# Substitutions in a nanobody against an Enterococcus thioredoxin domain-containing protein

The target is a thioredoxin domain-containing protein from Enterococcus.

Target sequence: MVKQNEKAMLNQEKERAAVVLADNETCVLFFYKDTCADCQKVYPTVYEEDQGENNIVFINLNQPKNRHYIKTYTLEKVPTFVTPKRRYVGTDTRKIQQLIAENNDERSED

Starting nanobody: DVQLQASGGGSVQAGGSLRLSCVASQNILTTYSLGWYRQVPGSQRERVALINSNAIIYAGSVEGRFTISRDNAKNSIYLQMNNLKPEDSAVYYCRANYNKEYWGQGTQVTVSS

The predicted pose of the binder on its target:
Amino acid sequence: MVKQNEKAMLNQEKERAAVVLADNETCVLFFYKDTCADCQKVYPTVYEEDQGENNIVFINLNQPKNRHYIKTYTLEKVPTFVTPKRRYVGTDTRKIQQLIAENNDERSED
Amino acid sequence: DVQLQASGGGSVQAGGSLRLSCVASQNILTTYSLGWYRQVPGSQRERVALINSNAIIYAGSVEGRFTISRDNAKNSIYLQMNNLKPEDSAVYYCRANYNKEYWGQGTQVTVSS
């Protein structure tokens, strides 16, 4: 199960997508680099938590078009997770999953 | 179920343009994650462009050349493909996703040198 997602993830990341965020988006922002070991460790968990591209935006900082987000979000390290209310820098998958779940609940209260 | 109907493929020379269209059977454009994927025989489908309420996302290989857009009145999304290259040749599929994933039938794009 997870290994199929890992292979699809690696193929998709070869393109290093360019991302234009909406002005008022409320999703989880996942800032990473595809070459970063810590990012690679957590990527499968984050990919599984993404419910059809509806709640997490994946922002690869190895794509030059995305690097302006480094200044915008004051990014010092990757991986970094940002929501409207929270920020987490690290690789603890329990904290990552909790941040995602809490943000999903906060978005659905409307 | 959502039904998607893609059209607009064809043959063009390198440097040319094409516009793909995808019509949905119901009003989904503001709720669903909508996108275009392409596939060359022997490879996995790759995401070309995606639009949803959070972001617009382009594959690095098409950024600056392709533009995804939507027209809610016509229940349609589009992919404007400019400055086409032979490596853009593929079958292009539109996709809609919210809780379940729906695919259109493919439309062939062929770019010759």

Every structure and every effect on binding described here comes from computation, not from experiment.

Mutant 1. The predicted binding verdict for N99G is much worsened. Binder Asn99 (numbered sequentially along the chain, not by an antibody scheme) sits in the CDR3 loop and has no lasting contact with the target, yet with glycine there the nanobody cannot be placed reliably. Contacts do not explain this, though glycine may loosen the loop. The starting design remains the running best.

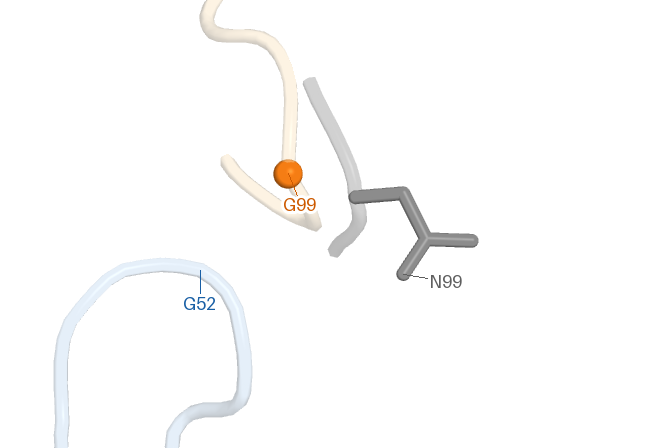
N99G near target Gly52, with the old side chain in gray, the new residue in orange and the target in blue. Here and below, any dashes link polar atoms that lie close in one sampled model; only those that persist from model to model count as bonds in the text.

Mutant 2. With S33N, the nanobody is expected to bind far less strongly. Binder Ser33, in CDR1, hydrogen bonds to target Glu53, whereas the mutant has no dependable binding mode. Asparagine can also donate hydrogen bonds, so the difficulty may be its greater size and different geometry. Serine stays.

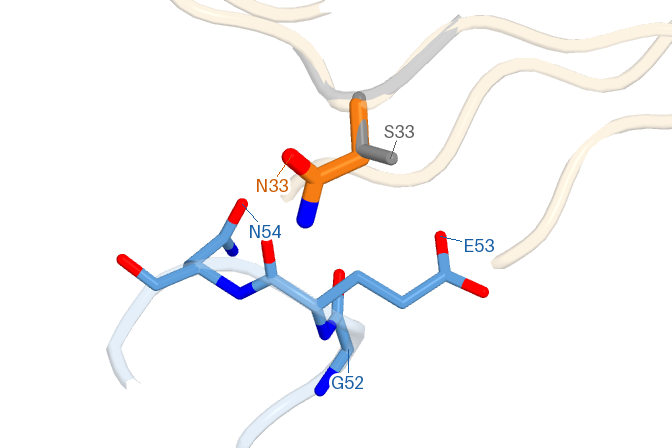
S33N overlaid on the earlier pose, beside target Gly52, Glu53 and Asn54.

Mutant 3. K100V seems to leave predicted affinity intact. Neither lysine nor valine at this CDR3 position makes a steady contact with the target, which fits the neutral result. Elsewhere, binder Asn54 loses its hydrogen bond to target Arg107 at no evident cost. The substitution is not carried forward.

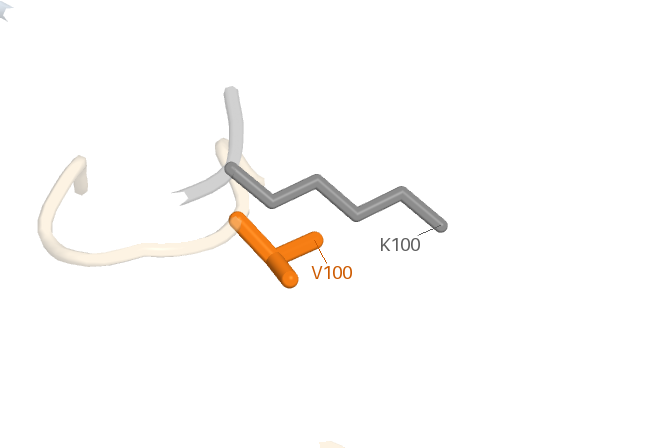
K100V, with no target residue near enough to draw.

Mutant 4. The computed verdict on Y98D is strongly detrimental. Binder Tyr98, in CDR3, only grazes target Asn54, but with aspartate the complex becomes uncertain. One possible reason is that a new negative charge is unwelcome near the target loop carrying Glu53; another is that the ring helps shape CDR3. Tyrosine is retained.

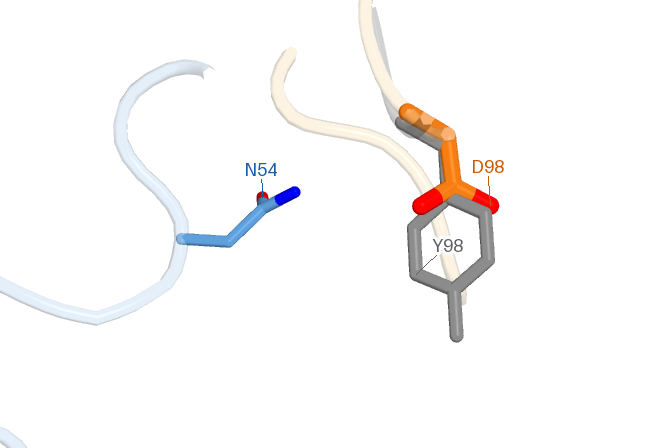
Y98D superimposed on the earlier pose, next to target Asn54.

Mutant 5. Versus the running best, Y58K is predicted to be much the weaker binder. Binder Tyr58, in CDR2, forms a backbone-to-backbone hydrogen bond with Ala18 in a target strand, and the lysine mutant finds no convincing fit. Lysine has the same backbone groups, so any effect on that bond is presumably indirect. The mutant is dropped.

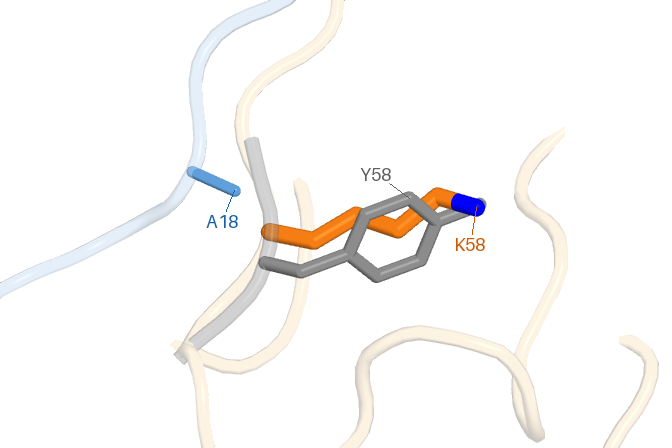
Y58K beside target Ala18.

Mutant 6. For N97H, the verdict on modelled binding is sharply worsened. Binder Asn97, in CDR3, lies lightly against target Gly52 and Glu53, and histidine leaves the nanobody without a trustworthy placement. A light contact need not mean spare room, and the ring may crowd this target loop. The running best is unchanged.

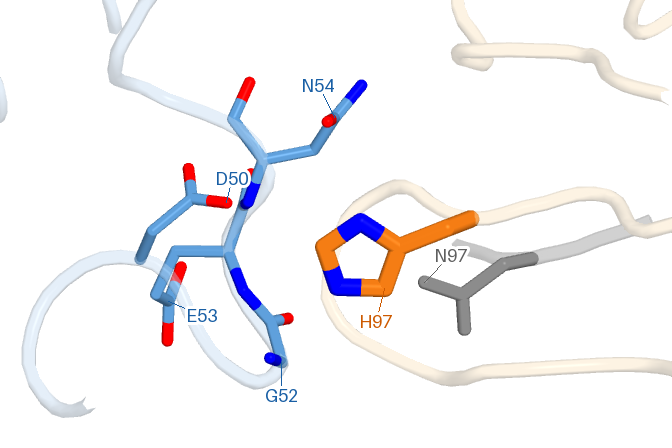
N97H with target Asp50, Gly52, Glu53 and Asn54.

Mutant 7. If the nanobody carries S53E, it is predicted to bind far less strongly. Binder Ser53, in CDR2, just brushes target Ala22, and no reliable complex emerges with glutamate. Although target Arg107 offers an opposite charge nearby, the longer side chain may not fit this part of the loop. Serine is kept.

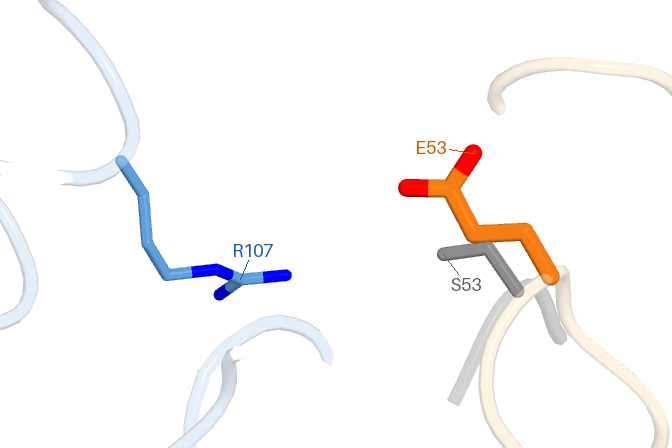
S53E laid over the earlier pose, near target Arg107.

Mutant 8. S33H seems to diminish predicted affinity greatly. The hydrogen bond from binder Ser33 to target Glu53 gives way to an interface too uncertain to describe. Both asparagine and histidine are polar and larger than serine, which suggests that this position needs a small donor. The substitution is set aside.

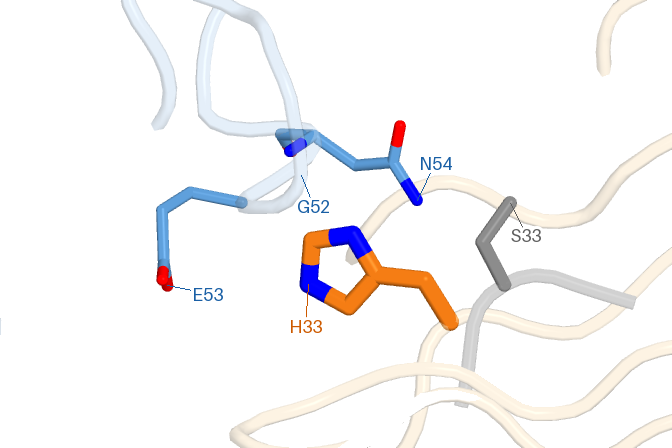
S33H facing target Gly52, Glu53 and Asn54.

Mutant 9. S53W is judged highly detrimental in the computation. Where binder Ser53 makes marginal contact with target Ala22, tryptophan yields no well-defined arrangement. Glutamate and tryptophan have little in common beyond being bigger than serine, so limited room or a role for serine in shaping the loop is plausible. The running best stands.

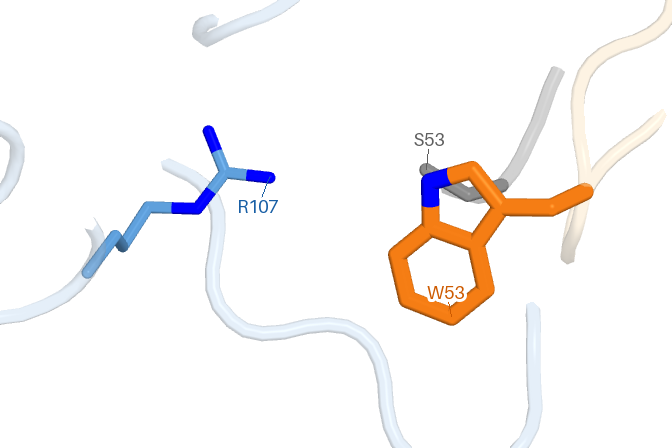
S53W overlaid on the earlier pose, with target Arg107.

Mutant 10. Compared with the running best, N97R is expected to be a far weaker binder. The faint contacts of binder Asn97 with target Gly52 and Glu53 are replaced by no credible docking, even though arginine could in principle pair with the glutamate. As with histidine, bulk may be the obstacle. Asparagine stays.

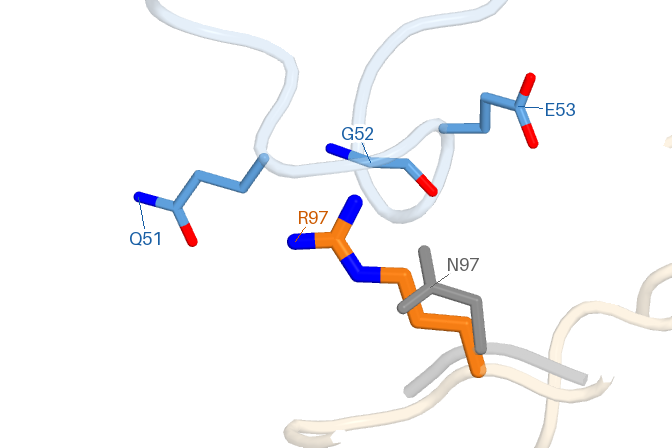
N97R alongside target Gln51, Gly52 and Glu53.

Mutant 11. The predicted verdict for I57V is greatly worsened binding. Binder Ile57, in CDR2, rests against Val19 in a target strand, while the valine mutant cannot be positioned with confidence. Valine is also hydrophobic and branched, and only one carbon smaller, so this contact hardly explains so large a drop. Isoleucine is retained.

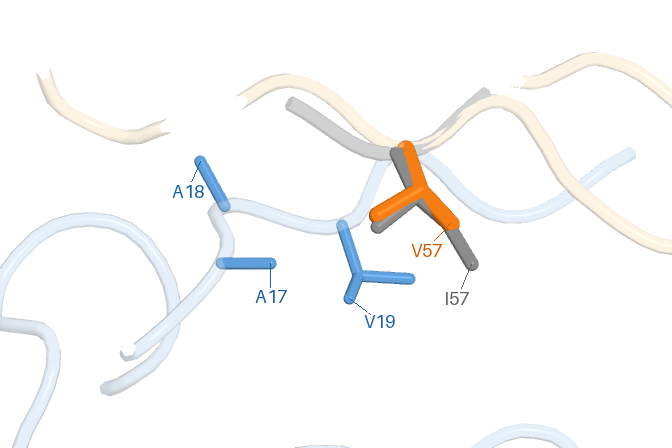
I57V next to target Ala17, Ala18 and Val19.

Mutant 12. Given Y58F, the nanobody is modelled as binding much less strongly. Phenylalanine keeps the ring of binder Tyr58 and the backbone that bonds to target Ala18, yet the binding mode becomes unclear. Only the hydroxyl is removed, which suggests a role for it that the interface contacts do not reveal. The mutant is not kept.

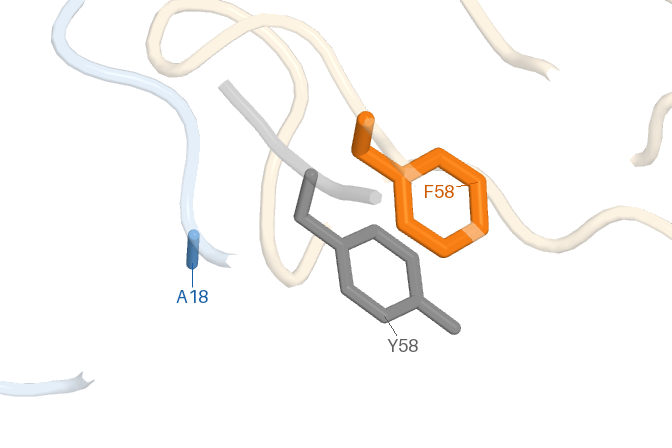
Y58F near target Ala18.

Mutant 13. N54L appears to cut computed affinity severely. Binder Asn54, in CDR2, pairs its backbone with that of target Ala22, lies against target Cys27, and hydrogen bonds to target Arg107 and the backbone of target Asn54. With leucine, no dependable complex is found. Leucine is similar in size but lacks the amide, so lost side-chain hydrogen bonding is a likely cause. Asparagine remains.

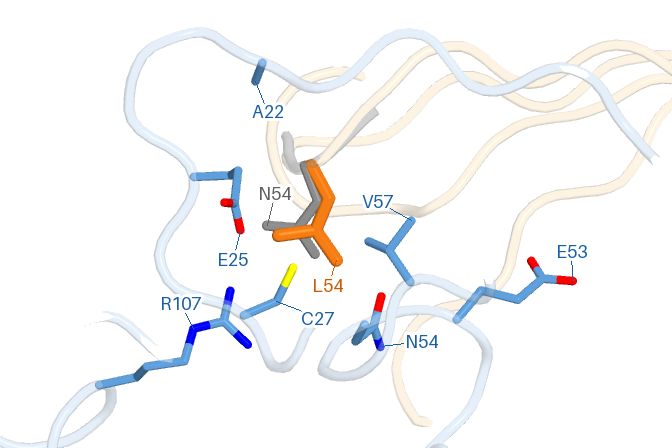
N54L placed on the earlier pose, among target Ala22, Glu25, Cys27, Glu53, Asn54, Val57 and Arg107.

Mutant 14. The modelled verdict on Y58W is very detrimental. Tryptophan could in principle keep the backbone bond from binder position 58 to target Ala18, but the mutant has no settled orientation. A charged chain, a plain ring and a larger ring all fare badly, pointing to a specific preference for tyrosine, which is kept.

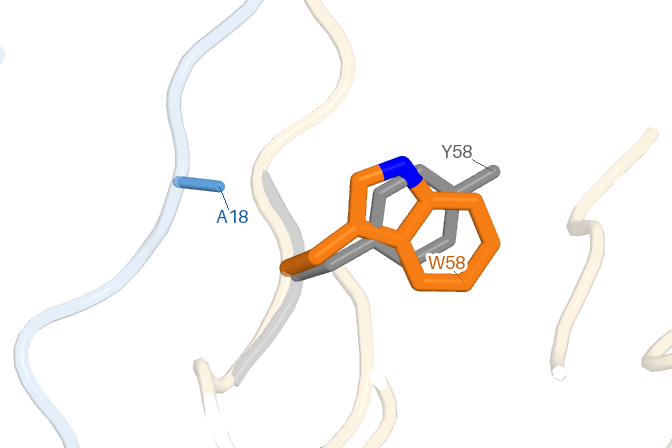
Y58W superimposed on the earlier pose, beside target Ala18.

Mutant 15. Against the running best, L50R is predicted to be by far the weaker binder. Binder Leu50, in CDR2, sits against target Glu53, and arginine gives no reliable placement. That glutamate already forms salt bridges with binder Arg47 and Arg95, so another long, positive side chain may crowd or repel them. The starting design is still the running best.

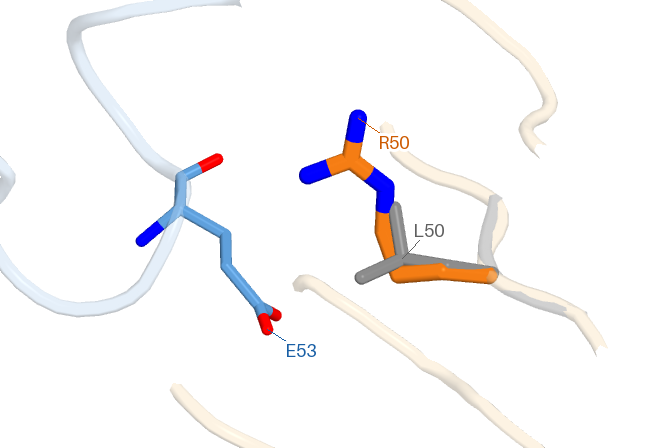
L50R laid over the earlier pose, with target Glu53.

Mutant 16. The predicted binding verdict for A59R is improved. Binder Ala59, in CDR2, touches Glu15 in a target helix, and arginine keeps that packing while adding a salt bridge. In the binder framework, Arg47 also gains a salt bridge to target Glu15, and Glu46 no longer holds its like charge close to it. The gain probably reflects better charge matching around this glutamate. The A59R mutant becomes the running best.

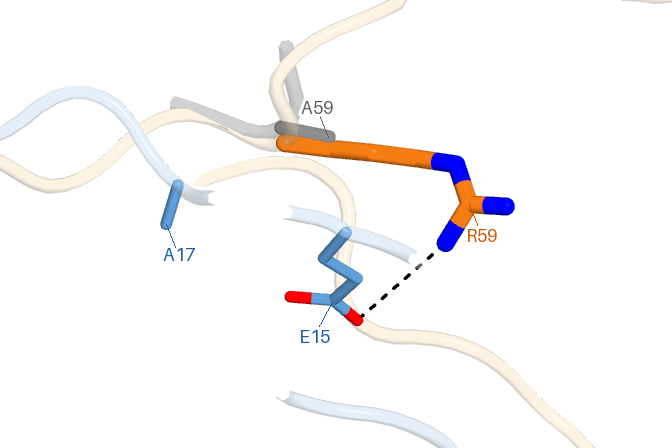
A59R with target Glu15 and Ala17.

Mutant 17. With L50N added, the nanobody is expected to bind more strongly. In the running best, binder Leu50 only skims target Glu53, and asparagine does the same. Elsewhere, binder Ile57 stops packing against target Val19, and binder Arg59 loses its salt bridge to target Glu15, so the contacts do not account for the gain. A compact, neutral, polar residue may suit these charged surroundings better than leucine or arginine. L50N is carried forward.

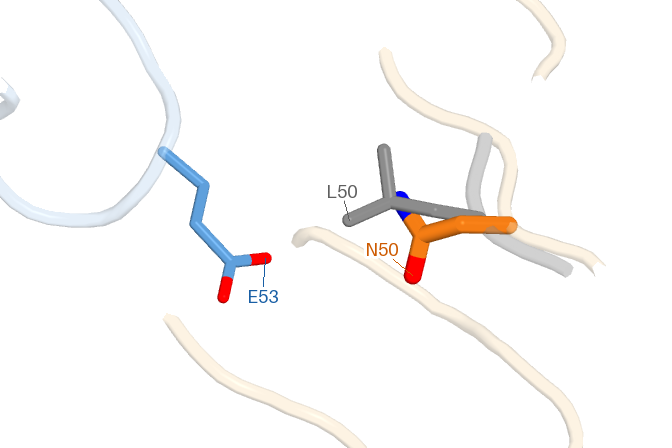
L50N beside target Glu53.

The overall best design is A59R+L50N, which has a confidently modelled interface and is predicted to bind far better than the starting nanobody.

Final sequence: DVQLQASGGGSVQAGGSLRLSCVASQNILTTYSLGWYRQVPGSQRERVANINSNAIIYRGSVEGRFTISRDNAKNSIYLQMNNLKPEDSAVYYCRANYNKEYWGQGTQVTVSS

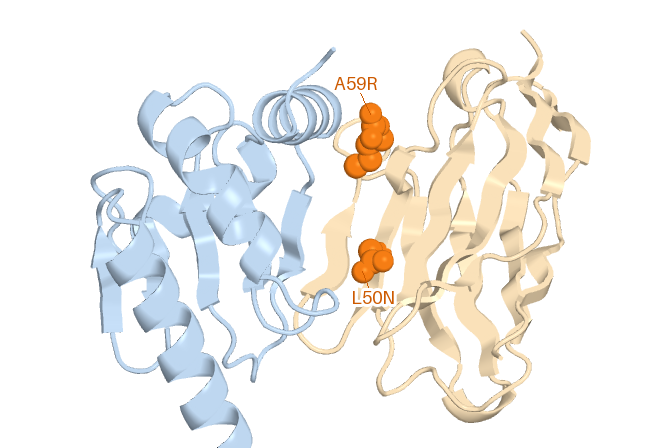
The whole final complex, with the target in pale blue, the nanobody in pale orange and the A59R+L50N side chains as orange spheres.

For this target, the predictions favor a binder that runs CDR2 along the target's backbone. Binder Asn54, Ile56, Tyr58 and the adjoining framework Gly60 make backbone hydrogen bonds with target Ala22, Val20, Ala18 and Glu15, respectively. Binder Ala55 packs against target Leu21 and Val57, and binder Glu63 against target Ala18 and Lys65. Among the side chains tried in this stretch, the preferred ones are a small serine at 53, an amide at 54, isoleucine at 57 and tyrosine at 58.

The predictions also favor well-placed partners for two target glutamates. Target Glu15 is met by binder Arg47 through a salt bridge and by binder Arg59 through packing. Target Glu53 takes a salt bridge from binder Arg95, a hydrogen bond from binder Ser33 and another to its backbone from binder Asn52, with a neutral asparagine preferred nearby at binder position 50. The changes to avoid in the binder are larger side chains at 33, 53 and 97, arginine at 50, leucine at 54, aspartate at 98, glycine at 99, and even conservative replacements at 57 and 58.